Biochemist: The target is a bacterial DUF433 domain-containing protein: MKVLHKTKHPYIVKVEGVCGGKPVVSGTRIPVWIIAGWLKQGYAPEQIKNEIYPTLSLAEIYHALSFYYENQEEIEQDIRYNNPSEEELARRARRWKKLSSLRSIDHEKGLP

The starting binder is an antibody Fv: VH: QITLKESGPTLVKPTQTLTLTCTFSGFELIFLGMMISWIRQPPGKALEWLASIDFNDGKYYNPSLKSRLTVTKDTSKNQVVLTMTNMDPVDTATYYCARFDLSKFDYWGQGTLVTVSS VL: DIQMTQSPSSLSTSVGDRVTITCRASQDIEDELAWYQQKPGKAPKLLIYDADKLQSGVASRFSGSGSGTDFTFTISSLQPEDVATYFCQQSDTWPFTFGQGTKLEIK

Predicted structure:
Amino acid sequence: MKVLHKTKHPYIVKVEGVCGGKPVVSGTRIPVWIIAGWLKQGYAPEQIKNEIYPTLSLAEIYHALSFYYENQEEIEQDIRYNNPSEEELARRARRWKKLSSLRSIDHEKGLP
Amino acid sequence: QITLKESGPTLVKPTQTLTLTCTFSGFELIFLGMMISWIRQPPGKALEWLASIDFNDGKYYNPSLKSRLTVTKDTSKNQVVLTMTNMDPVDTATYYCARFDLSKFDYWGQGTLVTVSS
Amino acid sequence: DIQMTQSPSSLSTSVGDRVTITCRASQDIEDELAWYQQKPGKAPKLLIYDADKLQSGVASRFSGSGSGTDFTFTISSLQPEDVATYFCQQSDTWPFTFGQGTKLEIK
């Protein structure tokens, strides 16, 4: 069992071996710093859920953002280290939107 | 530092199911538009994309092979598994695991040759 | 599916020569094209993405150009280590498709 460290935020944990032990949404490998990165691109929390991370709840996203505002220096340092410039995140959003709009994303498993 | 490695059988009989595992390290699968992909290359032939899987468990299949393919991942182990049913000698190829990042396959495993023969 | 057609299928030239390989897409793919190098028994190596962008760590003698349906890959001065098969790949439309390759040899 991996070592899990809780934070003051119920949905935000640190797990040994996940994202270098950086704060993530519990039960996922999604770090707080990438959610904050999207916010800095001008994405509202509802857009982050609907357009980027549909498997996260709004509650999880808001907790990640709350953690970010409480720990801004730490999370801004994580953003810089992982090199997701505002331009890079915007490029990823545009590219993904194009891929999904050209044809339906096939989420179906293989036939029985 | 970024690595991907394929593992699984190298000899499969016709009609059997192939299962290949990709183990990757040196990055986290967390970026929108980043996927772990399976690509094959028959001897002397062009590469053919088979399937991809993203961090959000989104699965993408080559339509010509979709009924035979299943891709899954284990987020705890940084592993991606490809299953391909009803193997045939024409499926003999080197199977690669590769990282797709927006418009490019920037890191590739060494590949594993799978021979389908009686 | 988008068919990617390369020309020539093979090429033999001398060290120091300029090498040009073309790739034609069966429909407009904008700039969603990458170029790879593959040596015998090895995995492909990415050289160029988005038609004209050099991948990090790749020698500057490699370049790409083009948009739409016609794309060009260039080695400005051929080196002995550049003997390989080169192929293009489009990422504009599902499924992603690859060219058949151009085998490059030294005289």

Where do they meet?

Structural biologist: The heavy chain covers a hydrophobic patch including target Ile34, Trp38, Ile52 and Trp96. Both chains meet a basic helix bearing target Arg92, Arg95 and Lys98. Numbering is sequential along each chain; binder residues are marked heavy or light, and all others are the target's. Structures and outcomes alike are computed predictions, untested by experiment.

Biochemist: The first trial is heavy Phe55→His + light Glu32→Tyr. The CDR-H2 phenylalanine rests on Tyr53, and the CDR-L1 glutamate pairs with Arg95 and Lys98. Would this variant bind better than the start?

Structural biologist: Yes, by a large predicted margin. It becomes the template, the best design so far, on which trials build. Histidine keeps the Tyr53 contact and hydrogen-bonds to the Ile52 backbone, while tyrosine lies against Arg95. Either could explain the gain.

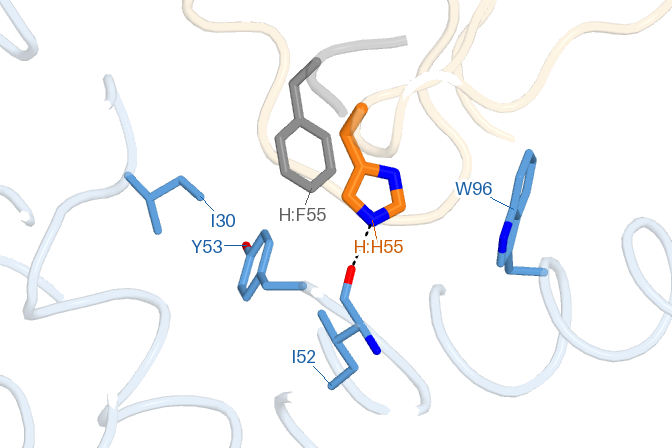
Heavy Phe55→His near Ile52 and Tyr53, with the old side chain gray, the new one orange and target residues blue. Each close-up shows one of several predicted models, with close polar atoms joined by dashes; the discussion ignores those that don't recur across predictions.

Biochemist: In heavy Gly33→Pro + heavy Tyr60→Val, the glycine grazes Arg92 and Trp96, and the tyrosine contacts Trp96 and Arg103. Is that affinity-enhancing, affinity-reducing or neutral?

Structural biologist: Affinity-reducing, as modelled. Proline reaches Trp38 and Trp96, but valine loses Trp96, and heavy Glu28 loses Cys19. Proline may distort CDR-H1, or valine may be too short.

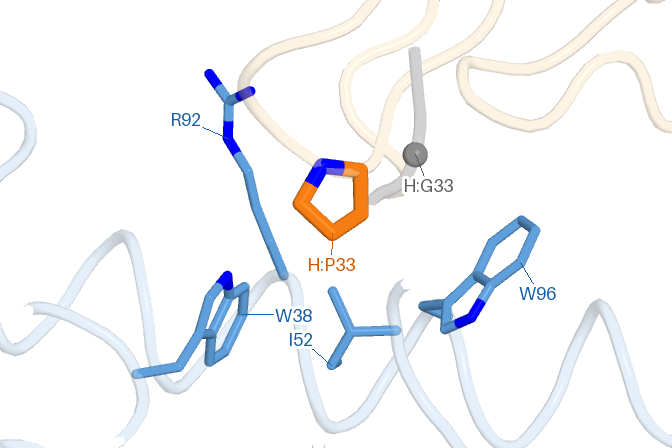
Heavy Gly33→Pro with target Trp38, Arg92 and Trp96.

Biochemist: Take heavy Tyr60→Trp + light Asp92→Leu + light Trp94→Lys. The tyrosine touches Trp96 and Arg103; in CDR-L3, the aspartate pairs with Lys98 and the tryptophan contacts Leu99 and Leu102. True or false: this favors binding.

Structural biologist: False; it is predicted to disfavor binding. The new tryptophan keeps only Trp96, leucine trades the salt bridge for Leu102, and lysine hardly engages. Making the binder more positive beside a basic helix plausibly hurts.

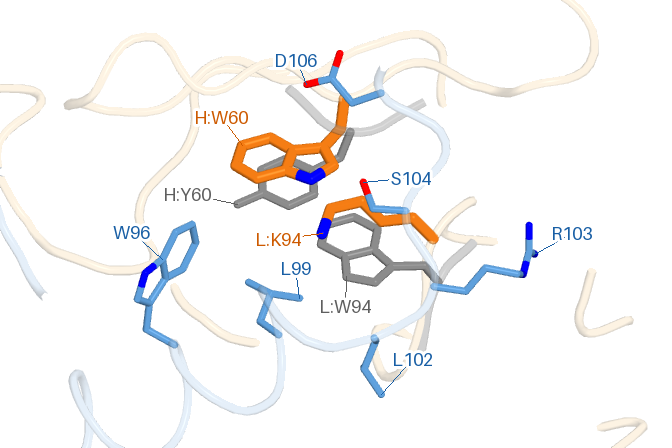
Light Trp94→Lys and heavy Tyr60→Trp with target Trp96, Leu99, Leu102 and Arg103.

Biochemist: Heavy Leu102→Trp + light Glu30→Tyr changes a CDR-H3 leucine lying against Arg92 and Arg95, and a glutamate paired with Lys98. Would it beat the template?

Structural biologist: It is expected to fall far short. No reliable pose emerges, so contacts cannot explain why.

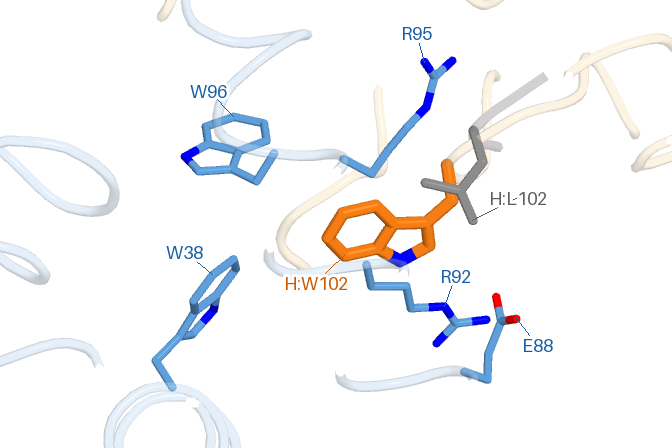
Heavy Leu102→Trp with target Arg92 and Arg95.

Biochemist: How would you classify light Ser91→Ala? This serine hydrogen-bonds to Arg95 through both backbone and side chain.

Structural biologist: Neutral in the prediction, so the template stays. The backbone bond survives, suggesting the hydroxyl is dispensable.

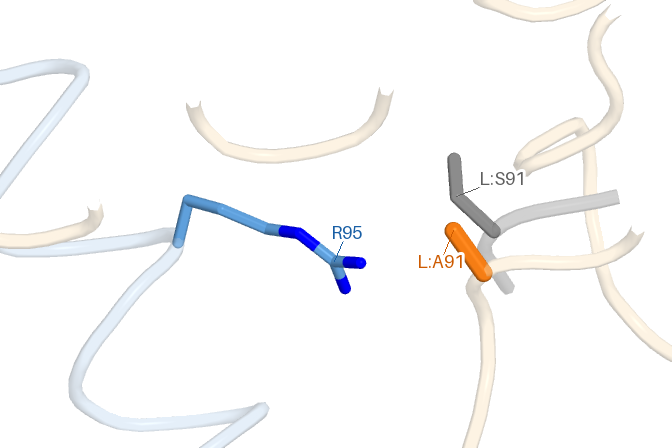
Light Ser91→Ala with target Arg95.

Biochemist: Next is heavy Leu32→Tyr + heavy Leu102→Tyr + light Ser91→Gln. The first leucine nestles among Trp38, Ile52, Ala93 and Trp96; the other two residues both contact Arg95. True or false: binding improves.

Structural biologist: False; predicted binding is far worse, and the pose is uncertain. Larger side chains may crowd the helix, but no single replacement can be blamed.

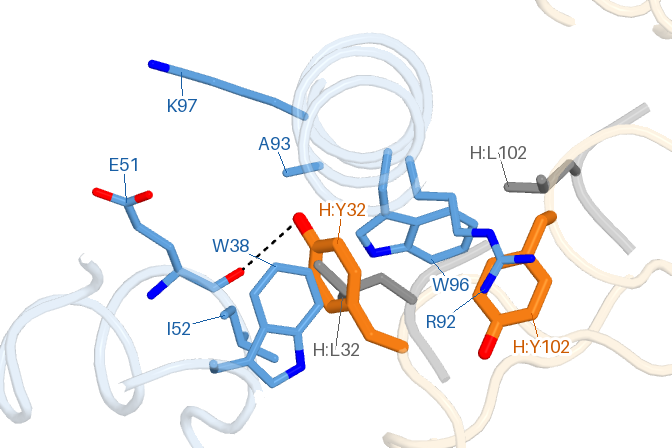
Heavy Leu32→Tyr and heavy Leu102→Tyr with target Trp38, Arg92 and Trp96.

Biochemist: Consider heavy Glu28→Asp + heavy Phe31→Ile + heavy His55→Phe. The glutamate holds Cys19 and Arg29, the phenylalanine touches Trp33, Ile34 and Arg92, and the histidine bonds to Ile52. Would this outdo the template?

Structural biologist: Probably not; it is modelled as far weaker, without a dependable placement. Shortening the acid or losing the histidine's hydrogen bond might contribute.

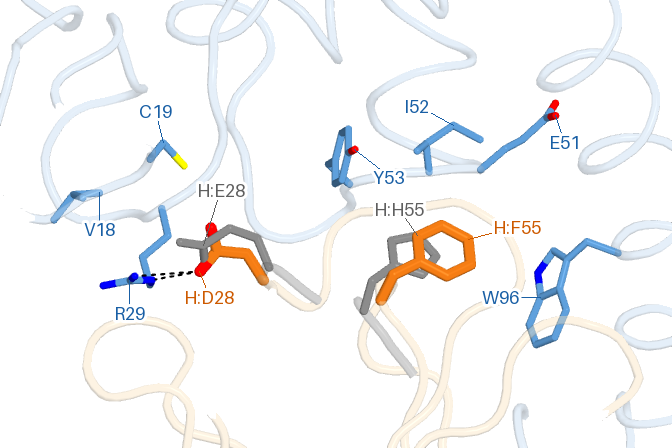
Heavy His55→Phe and heavy Glu28→Asp with target Cys19, Arg29, Ile52 and Tyr53.

Biochemist: Classify heavy Gly33→Met + heavy Leu102→Trp + light Thr93→Leu. The glycine skims Arg92 and Trp96, the leucine meets Arg92 and Arg95, and the threonine just brushes target Leu102.

Structural biologist: Strongly affinity-reducing, by prediction, with no trustworthy pose. All three variants with an aromatic at heavy 102 fare badly, hinting at limited room, though each carries other replacements.

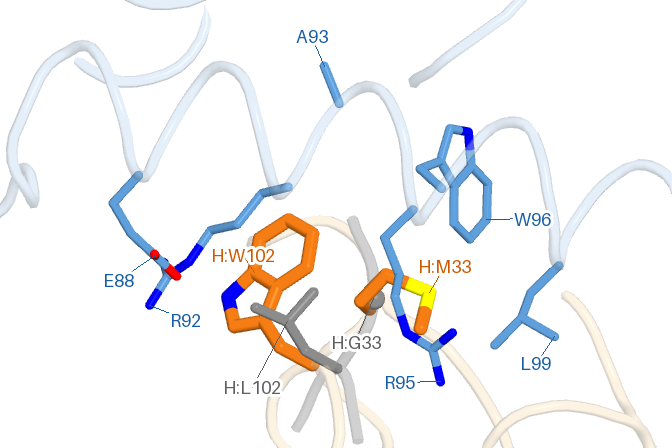
Heavy Leu102→Trp and heavy Gly33→Met with target Arg92, Arg95 and Trp96.

Biochemist: Light Trp94→Ile removes a ring that bonds to the Leu99 backbone and leans on target Leu102. True or false: it helps binding.

Structural biologist: False; computed binding is about the same. Isoleucine keeps the Leu102 contact. New heavy-chain backbone bonds to Ser104 may offset losing the ring's bond and light Glu30's salt bridge.

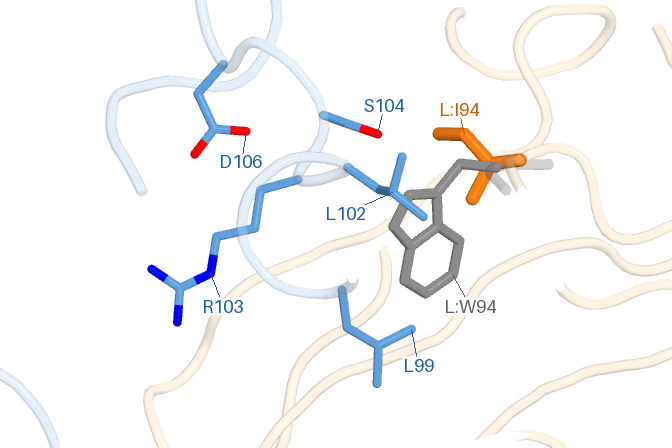
Light Trp94→Ile with target Leu99, Leu102 and Ser104.

Biochemist: Heavy Phe31→Gln replaces the CDR-H1 ring against Trp33, Ile34 and Arg92. If built, would it beat the template?

Structural biologist: Most likely, the prediction says, and it becomes the template. Glutamine retains only Arg92, so contacts don't explain the gain. Perhaps a polar side chain sits more comfortably beside that charge.

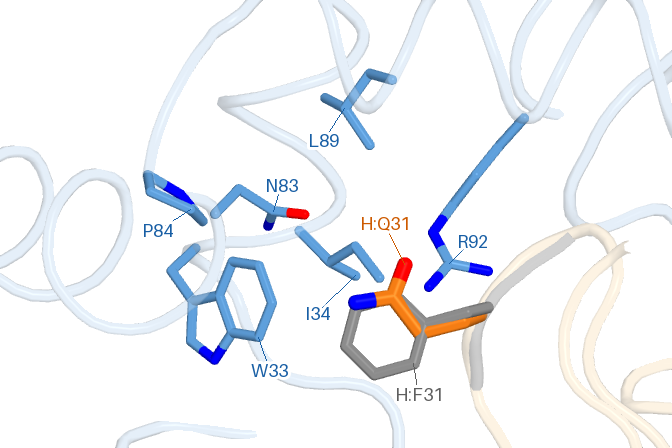
Heavy Phe31→Gln with target Trp33, Ile34 and Arg92.

Biochemist: Which class fits heavy Leu102→Asn? The leucine now lies along Arg91, Arg92 and Arg95.

Structural biologist: Predicted neutral, so leucine stays. Asparagine keeps Arg92 and hydrogen-bonds to Glu88, which may compensate for lost packing.

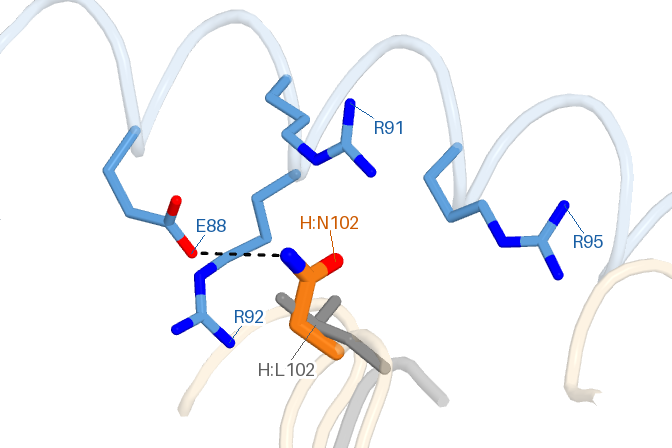
Heavy Leu102→Asn with target Glu88, Arg91, Arg92 and Arg95.

Biochemist: In heavy Ile30→Met + heavy Gln31→Glu, the isoleucine sits against Pro31 and Ile34, and the glutamine against Arg92. True or false: the pair favors binding.

Structural biologist: False; it is expected to disfavor binding strongly. Methionine adds Trp33 and glutamate forms a salt bridge with Arg92, yet light Glu30 and light Tyr32 both lose Lys98. Local gains may come at the light chain's expense.

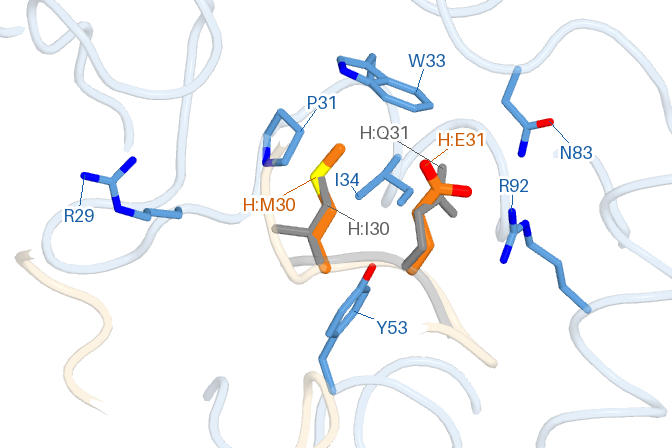
Heavy Ile30→Met and heavy Gln31→Glu with target Pro31, Trp33, Ile34 and Arg92.

Biochemist: What about heavy Gln31→Asn + heavy Asn56→Met? The glutamine touches Arg92; the CDR-H2 asparagine bonds to the Ile52 backbone and touches Pro54. Would it bind better?

Structural biologist: Probably not; it falls short in the prediction. The Arg92 contact persists, and methionine spreads over target Ile30, Tyr53, Pro54 and Thr55. That packing may not repay the lost hydrogen bond.

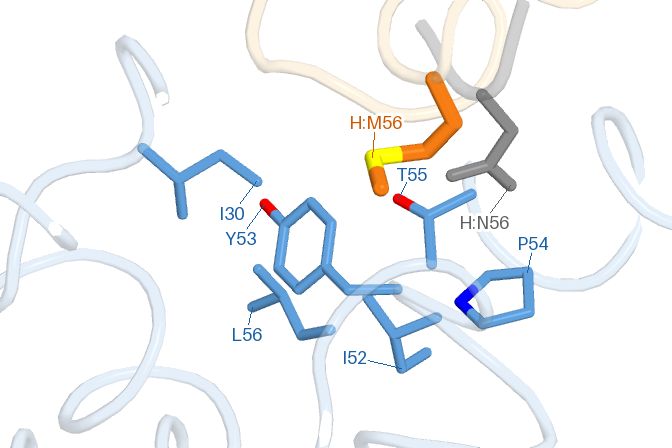
Heavy Asn56→Met with target Ile52, Tyr53, Pro54 and Thr55.

Biochemist: Classify light Tyr32→Trp, where the tyrosine lies against Arg95 and Lys98.

Structural biologist: Affinity-reducing, as computed. Tryptophan touches the same pair, while heavy Asn78 loses packing against Arg29. The contacts offer no clear cause.

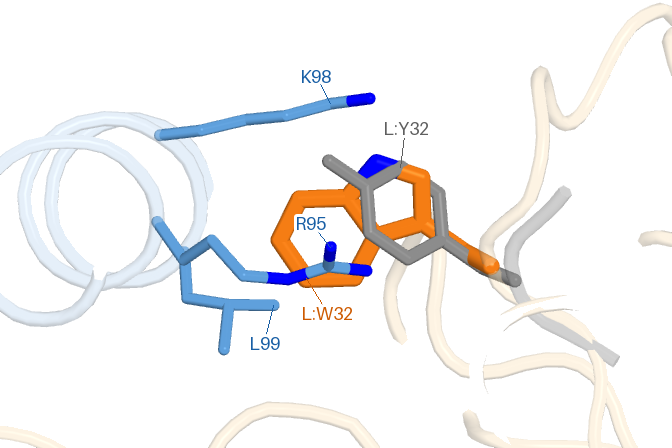
Light Tyr32→Trp with target Arg95 and Lys98.

Biochemist: Take heavy Gly58→Ser + heavy Ser103→Asp + light Ser91→Ala. The glycine grazes Arg103, the heavy serine scarcely reaches Arg91 and Arg95, and the light serine bonds to Arg95. True or false: binding benefits.

Structural biologist: True, as predicted, and all three enter the template. Aspartate forms a salt bridge with Arg91, while the other two make only glancing contacts. That charge pair is the likeliest contributor, since the alanine alone is neutral earlier, but no variant isolates it.

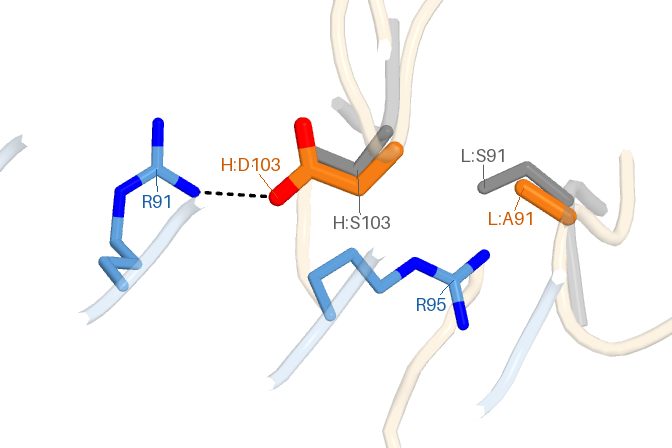
Light Ser91→Ala and heavy Ser103→Asp with target Arg91 and Arg95.

Biochemist: In heavy Gln31→Phe + light Tyr32→Glu + light Trp94→Tyr, the glutamine contacts Ile34 and Arg92, the tyrosine Arg95 and Lys98, and the tryptophan Leu99, Leu102 and Arg103. Would this surpass the template?

Structural biologist: It is predicted to fall far short. Phenylalanine regains Trp33, glutamate pairs only with Arg95, and the new tyrosine loses Arg103 and the Leu99 backbone bond. Undoing two previously adopted replacements probably contributes.

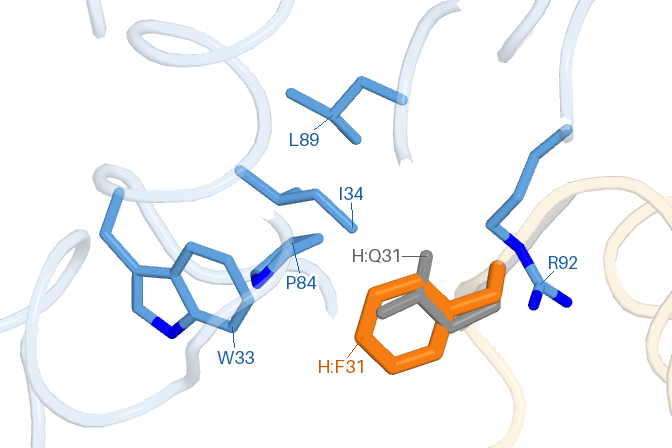
Heavy Gln31→Phe with target Trp33, Ile34 and Arg92.

Biochemist: Which design is best overall?

Structural biologist: The one carrying heavy Phe31→Gln + heavy Phe55→His + heavy Gly58→Ser + heavy Ser103→Asp + light Glu32→Tyr + light Ser91→Ala. It has a confidently modelled interface and is predicted to bind far better than the start: VH: QITLKESGPTLVKPTQTLTLTCTFSGFELIQLGMMISWIRQPPGKALEWLASIDHNDSKYYNPSLKSRLTVTKDTSKNQVVLTMTNMDPVDTATYYCARFDLDKFDYWGQGTLVTVSS VL: DIQMTQSPSSLSTSVGDRVTITCRASQDIEDYLAWYQQKPGKAPKLLIYDADKLQSGVASRFSGSGSGTDFTFTISSLQPEDVATYFCQQADTWPFTFGQGTKLEIK

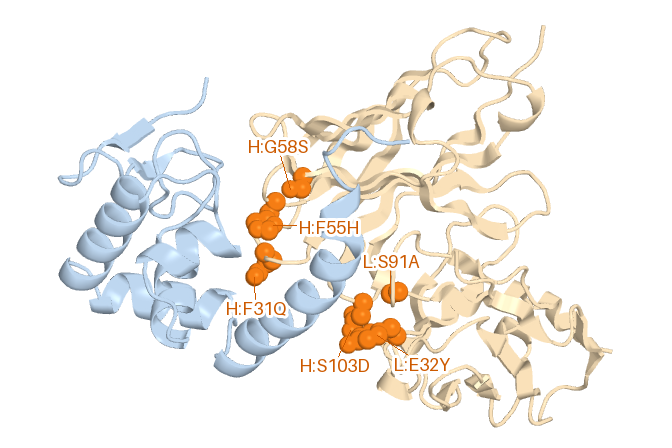
The final complex, with the target pale blue, the binder pale orange and side chains differing from the start as orange spheres.

Biochemist: So what does this target want from a binder?

Structural biologist: The predictions favor hydrophobic anchors: heavy Leu32 between Trp38 and Trp96, and tryptophan or isoleucine at light 94 against target Leu102. They favor hydrogen-bond donors at heavy 55 and 56 facing the Ile52 backbone, neutral glutamine at heavy 31, and tyrosine at light 32. Acids meet the basic residues: heavy Glu28 with Arg29, heavy Asp101 with Arg92, heavy Asp103 with Arg91, and light Glu30 and light Asp92 with Lys98.

They disfavor tryptophan at light 32. Judging only from combined replacements, they also disfavor aromatics at heavy 32 or 102, glutamate at heavy 31, and removing the acids around Lys98.